# Nanobody changes against a Bacteroidales DAGKc domain-containing protein

The starting design was a nanobody (VHH) that lay with its CDR3 and neighbouring framework against a largely hydrophobic face of its target, a DAGKc domain-containing protein from a Bacteroidales bacterium. All structures and binding effects here were model predictions, and experiments might show otherwise.

Target sequence (possibly a single domain): MEKPGTFPEWCAIFNPNAGNCKGSKDRDRISDVLGRNGIRFTSLTTTGRGQAKEFTREILAKGYRKIISIGGDGTLHEIINGVFTQDHCLPKEVTIGLVPVGTGNDWGRMFGIPLVYEGAAGVIREGKKLIQ

Starting nanobody: QVQLVESGGGLVQAGASLRLSCAASGSFTNIGELEMGWYRQAPGKQRELVAAIKSKGGSTNYADSVKGRFTISRDRAKNMVYLQMNSLKPEDTAVYYCNFAYLLGGIIQLSWGQGTQVTVSS

Folding the sequences together gives this model.
Amino acid sequence: MEKPGTFPEWCAIFNPNAGNCKGSKDRDRISDVLGRNGIRFTSLTTTGRGQAKEFTREILAKGYRKIISIGGDGTLHEIINGVFTQDHCLPKEVTIGLVPVGTGNDWGRMFGIPLVYEGAAGVIREGKKLIQ
Amino acid sequence: QVQLVESGGGLVQAGASLRLSCAASGSFTNIGELEMGWYRQAPGKQRELVAAIKSKGGSTNYADSVKGRFTISRDRAKNMVYLQMNSLKPEDTAVYYCNFAYLLGGIIQLSWGQGTQVTVSS
């Protein structure tokens, strides 16, 4: 399968139910904020438990290597597990950005990731530069 | 970057115990730990989660096939994670990989080691 020469850089995995459905309510706002920060992405929306892991394995098989987790701690854990349970790439080749949604984002809160979507998008933009 | 080195593997008889160790080294400046864990890969099989321990709260998660037999633990001061494996079975034969997920510069980084072989003979 060929990848388009201009396809989006990131794949966002959305959990619309995160934060007591705050993800669903804020979907367009989050997408707009990411876009304004120069973050080009395609998105996949989960419909149940385990699907973020499944999507992660699928997009890595397609050749994507940059993932945005949009949701809570459970969504992020599933994405991490997806990376470590596939053989299409080494885990170190995968970059994961975080847009925490709602009150269940202990990892984001513990490590100072901004809860304001604009701040989270800025961190993803700047963090990519530091890693590259 | 954090580097991981596994140790403690070997050849043992069914019913025996082994303790795997994972040493994390490198630059820990400005990183935020998310979780550490163990995955394993048997010959011809896909890699599977064995056990994970979250940094916050220390909650653990185990594969059903190892519950009650394996225990994950962590020594934060020494940057070590351990897997105590009791009542070993031939189906536990695999290469065991330590993994580490952490934040650096607001981006999640994923590291794993080169693995340590565990072979359980009947």

Numbering runs sequentially along each chain, and residues belong to the nanobody unless marked as the target's. In CDR3, I108 formed a backbone hydrogen bond with target I96, while N99, L110 and W112 gathered around target F84. E35 in CDR1 hydrogen-bonded to target H77. From the framework, Y39 and Q46 hydrogen-bonded to target N81 and R57 respectively, and R47 made a salt bridge with target D87. Each mutant was compared with the parent sequence, meaning the best design up to that point.

1. L110A shortened a CDR3 leucine that nestled among target I80, V83, F84, P91 and I96. The change was predicted to be strongly deleterious. Alanine reached only target F84, probably leaving a hydrophobic pocket underfilled, and R47 lost its hydrogen bond to the backbone of target Q86.

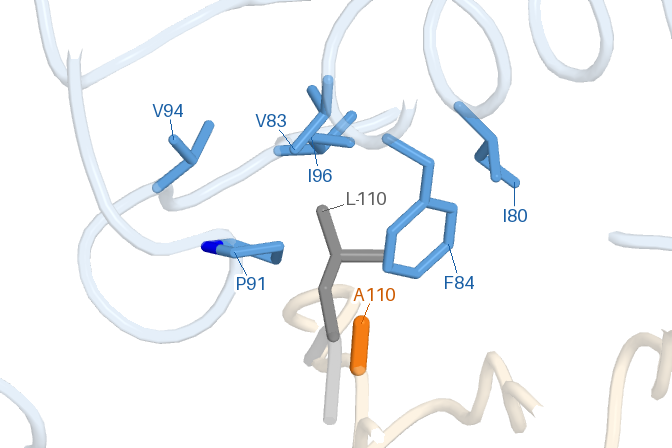
L110A, with the old side chain gray, the new one orange, and target residues including I80, F84 and I96 blue. Here and below, any dashes link polar atoms that lie close in one sampled model; a bond that most other predictions lack is treated as absent in the text.

2. I107V trimmed a CDR3 side chain resting on target G127 and I131. The predicted effect was neutral, and the parent sequence was kept. Valine held those contacts and added target T95, so the missing methyl group seemed dispensable.

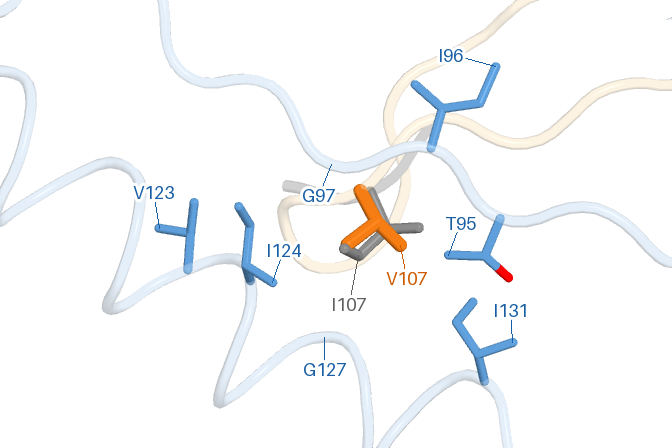
I107V beside target T95, G127 and I131.

3. G32V+N99W altered a CDR1 glycine with no lasting target contact and a CDR3 asparagine lying against target F84. Together they were predicted to be deleterious. V32 stayed off the target and W99 touched target I80 as well as F84, but L110 lost target I96. The indole may have crowded L110, or valine may have strained CDR1; the two effects were not separated.

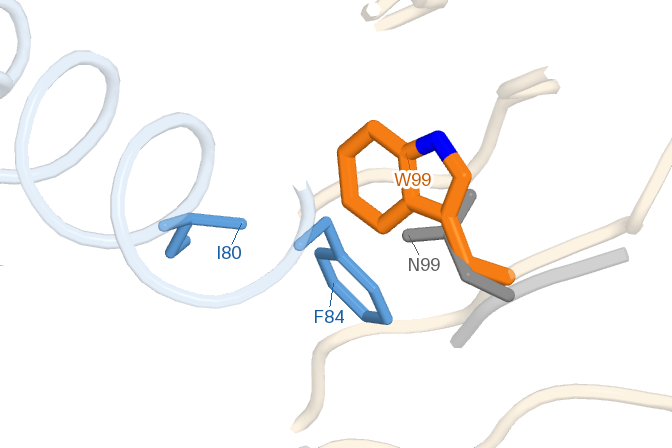
N99W with target I80 and F84.

4. G106D placed an acid at a CDR3 glycine that only grazed target V123. This mutant was predicted to be deleterious. Aspartate settled against target V123, and I107 picked up target T95. A charge beside a nonpolar side chain, or the loss of glycine's backbone freedom, could have outweighed the added contact.

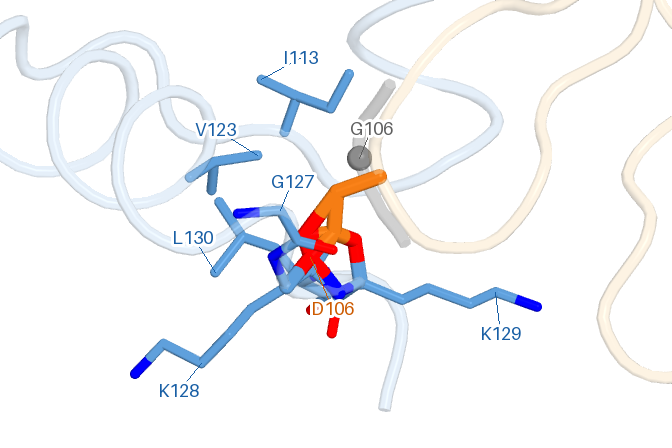
G106D near target I113, V123 and G127.

5. L34Q+K56I replaced a CDR1 leucine that brushed target L76 and a CDR2 lysine with no regular partner on the target. The pair came out neutral in the prediction and was not carried forward. Q34 remained at the fringe of target L76 and I56 found no stable contact, which probably explained the indifference.

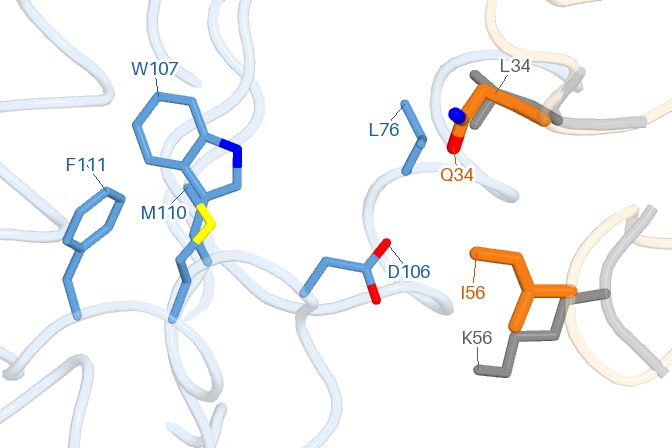
L34Q+K56I with target L76, W107 and M110.

6. G106P put a rigid ring in place of the glycine that skimmed target V123. It was predicted to be deleterious. Proline met target V123 and I124 and formed a backbone hydrogen bond with target L98, yet L110 slipped off target I96. Taken with G106D, this suggested that the loop depended on glycine's small size or flexibility.

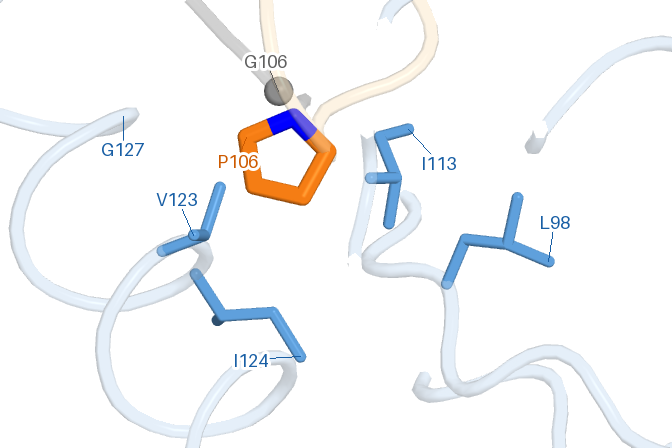
G106P among target L98, V123 and I124.

7. I107F introduced an aromatic ring where isoleucine touched target G127 and I131. The change was predicted to be neutral and was set aside. Phenylalanine spread over target W10, T95, G97, I124 and G127 but left target I131, so gains and losses may have cancelled.

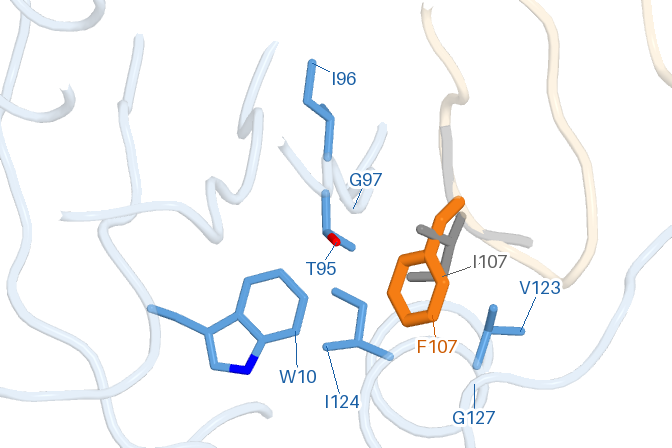
I107F with target W10, T95, I124 and G127.

8. G105L+G106R replaced adjacent CDR3 glycines, both in faint contact with target V123 and the first also with target G127. The predicted result was deleterious. L105 leaned on target L130, while R106 lay against target I113 and V123 and hydrogen-bonded to the backbone of target G112. These contacts did not explain the decline. Losing G106 was a plausible cause, though G105L was not tested alone.

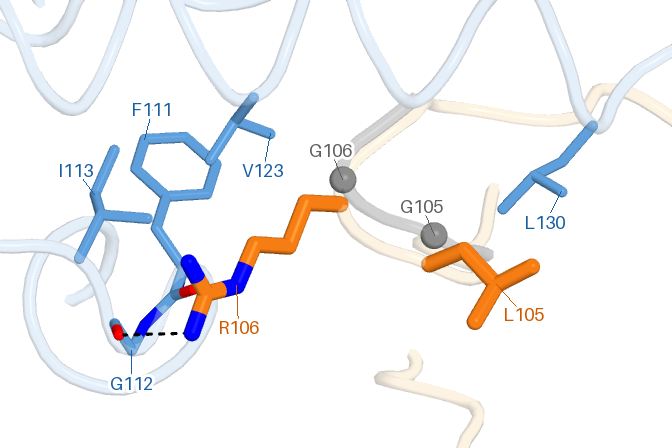
G105L+G106R near target G112, I113, V123 and L130.

9. L110W put the largest side chain into the leucine's pocket of target I80, V83, F84, P91 and I96. A strongly deleterious effect was predicted. Tryptophan gained a hydrogen bond to the backbone of target P91 but lost target I80, as though it were too bulky to seat fully.

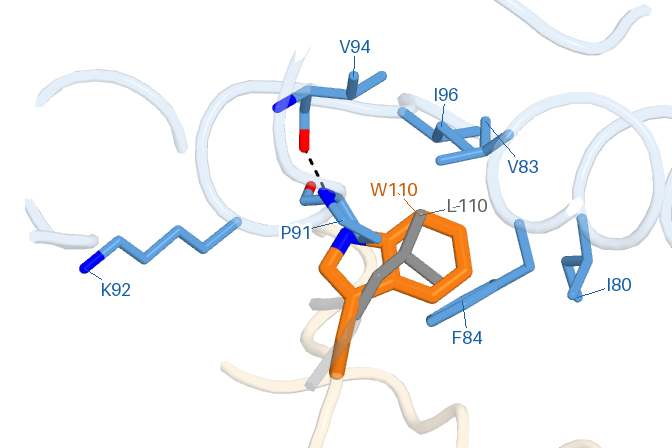
L110W amid target I80, F84, P91 and I96.

10. L110F brought a smaller aromatic ring to the same site, where leucine spanned target I80 to I96. This was predicted to be deleterious, though less so than tryptophan. Phenylalanine kept all of leucine's partners and added target V94, suggesting that shape mattered more here than the extent of contact.

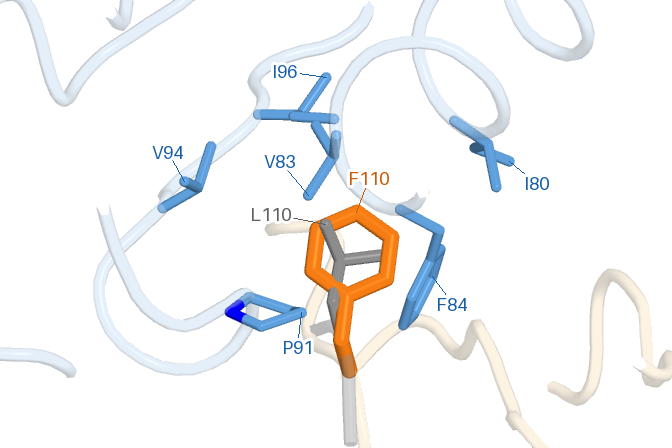
L110F with target I80, F84, V94 and I96.

11. A101M+L110Y enlarged both the CDR3 alanine resting on target I80 and the leucine in the neighbouring pocket. The combination was predicted to be severely deleterious. No reliable bound arrangement emerged, so new contacts could not be read. Crowding by tyrosine would have fitted the other aromatic results at 110, but methionine may also have contributed.

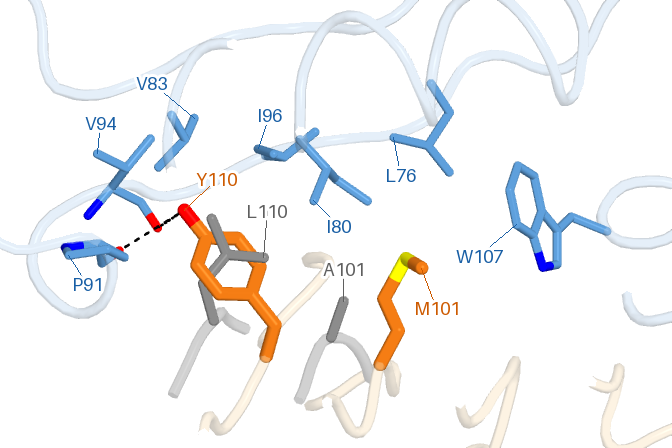
A101M+L110Y with target L76, I80, V83 and I96.

12. E35N+L104F changed the CDR1 glutamate hydrogen-bonded to target H77 and a CDR3 leucine without a settled target contact. The prediction was strongly deleterious. N35 touched target I80 but lacked the hydrogen bond, and F104 merely brushed target L130. The shorter, uncharged asparagine probably served the histidine poorly, although a cost from L104F could not be excluded.

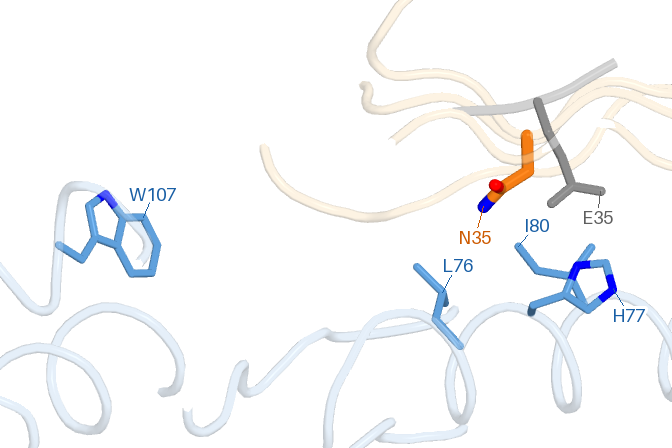
E35N beside target H77 and I80.

13. K54Y+G105R replaced a CDR2 lysine that had no consistent target contact and the CDR3 glycine that grazed target V123 and G127. This mutant was predicted to be beneficial and became the parent sequence. Y54 lay against target H77 and R105 against target L130. In addition, E35 gained contact with target I80 and K56 formed a salt bridge with target D73. Aromatic packing on the histidine may have helped, as may extra contact from CDR3, but neither change was tested alone.

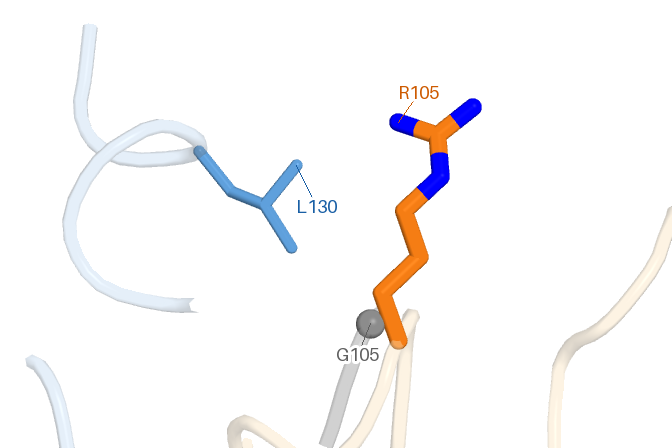
G105R next to target L130.

14. F100L reduced a CDR3 phenylalanine in marginal contact with target F84. Its effect was predicted to be neutral, so F100 stayed. Leucine was just as marginal, implying that the ring had offered the interface little.

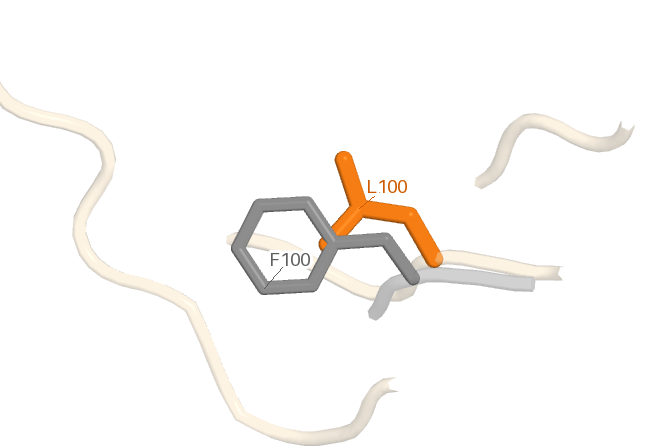
F100L, with no target residue near enough to be drawn.

15. R105E reversed the charge of the arginine lying on target L130. The swap was predicted to be neutral, and R105 was retained. Glutamate rested on the same leucine, suggesting that any contribution came from the side chain's nonpolar stem and not from its charge.

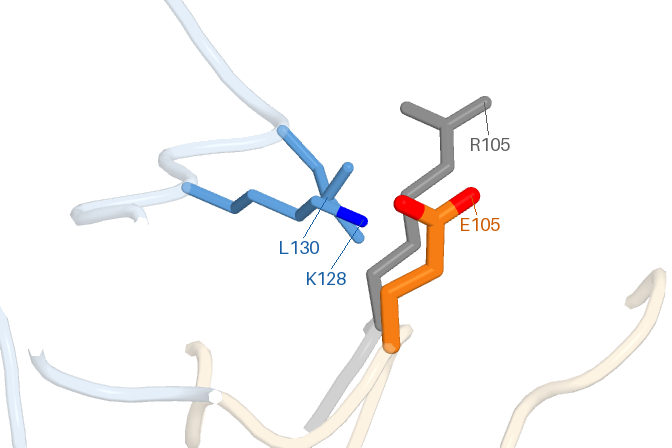
R105E near target K128 and L130.

16. I107L moved the branch point of an isoleucine that, in this parent sequence, touched target T95 and G127. The change was predicted to be beneficial and was kept. Leucine held those contacts and extended to target I124 and I131, although Q46 lost its hydrogen bond to target R57. Its shape probably suited this surface, since no other residue tried at 107 reached target I124 and I131 together.

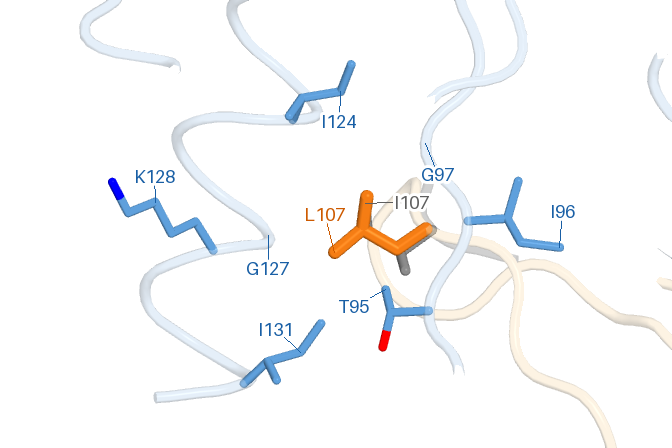
I107L among target T95, I124, G127 and I131.

The best design overall was K54Y+G105R+I107L. Relative to the start, these changes were together predicted to be strongly beneficial, and the interface was modelled with confidence.

Final nanobody: QVQLVESGGGLVQAGASLRLSCAASGSFTNIGELEMGWYRQAPGKQRELVAAIYSKGGSTNYADSVKGRFTISRDRAKNMVYLQMNSLKPEDTAVYYCNFAYLLRGLIQLSWGQGTQVTVSS

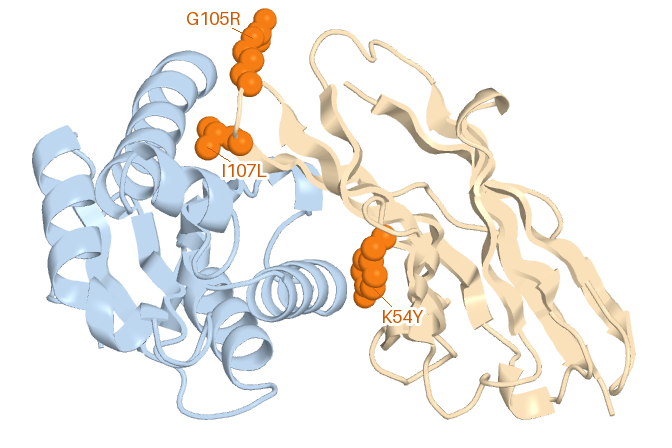
The final complex, with the target pale blue, the nanobody pale orange, and the side chains changed by K54Y+G105R+I107L as orange spheres.

Against this target, the predictions favored a hydrophobic CDR3 of closely matched shape. They preferred leucine at 110 for the pocket around target I80, V83, F84 and P91, and leucine at 107 for reaching target I124 and I131. Around target H77 they favored glutamate at 35 and tyrosine at 54, though both were judged only in paired changes. Position 105 accepted a long side chain of either charge against target L130. Y39, R47 and W112 around target F84, and I108 along target I96, also carried the interface but were never varied. The predictions argued against shrinking L110 or making it aromatic, against replacing G106 and, less certainly, against adding bulk at 99 or 101. Extra contact alone was a poor guide, since several mutants gained it and were still predicted to be deleterious.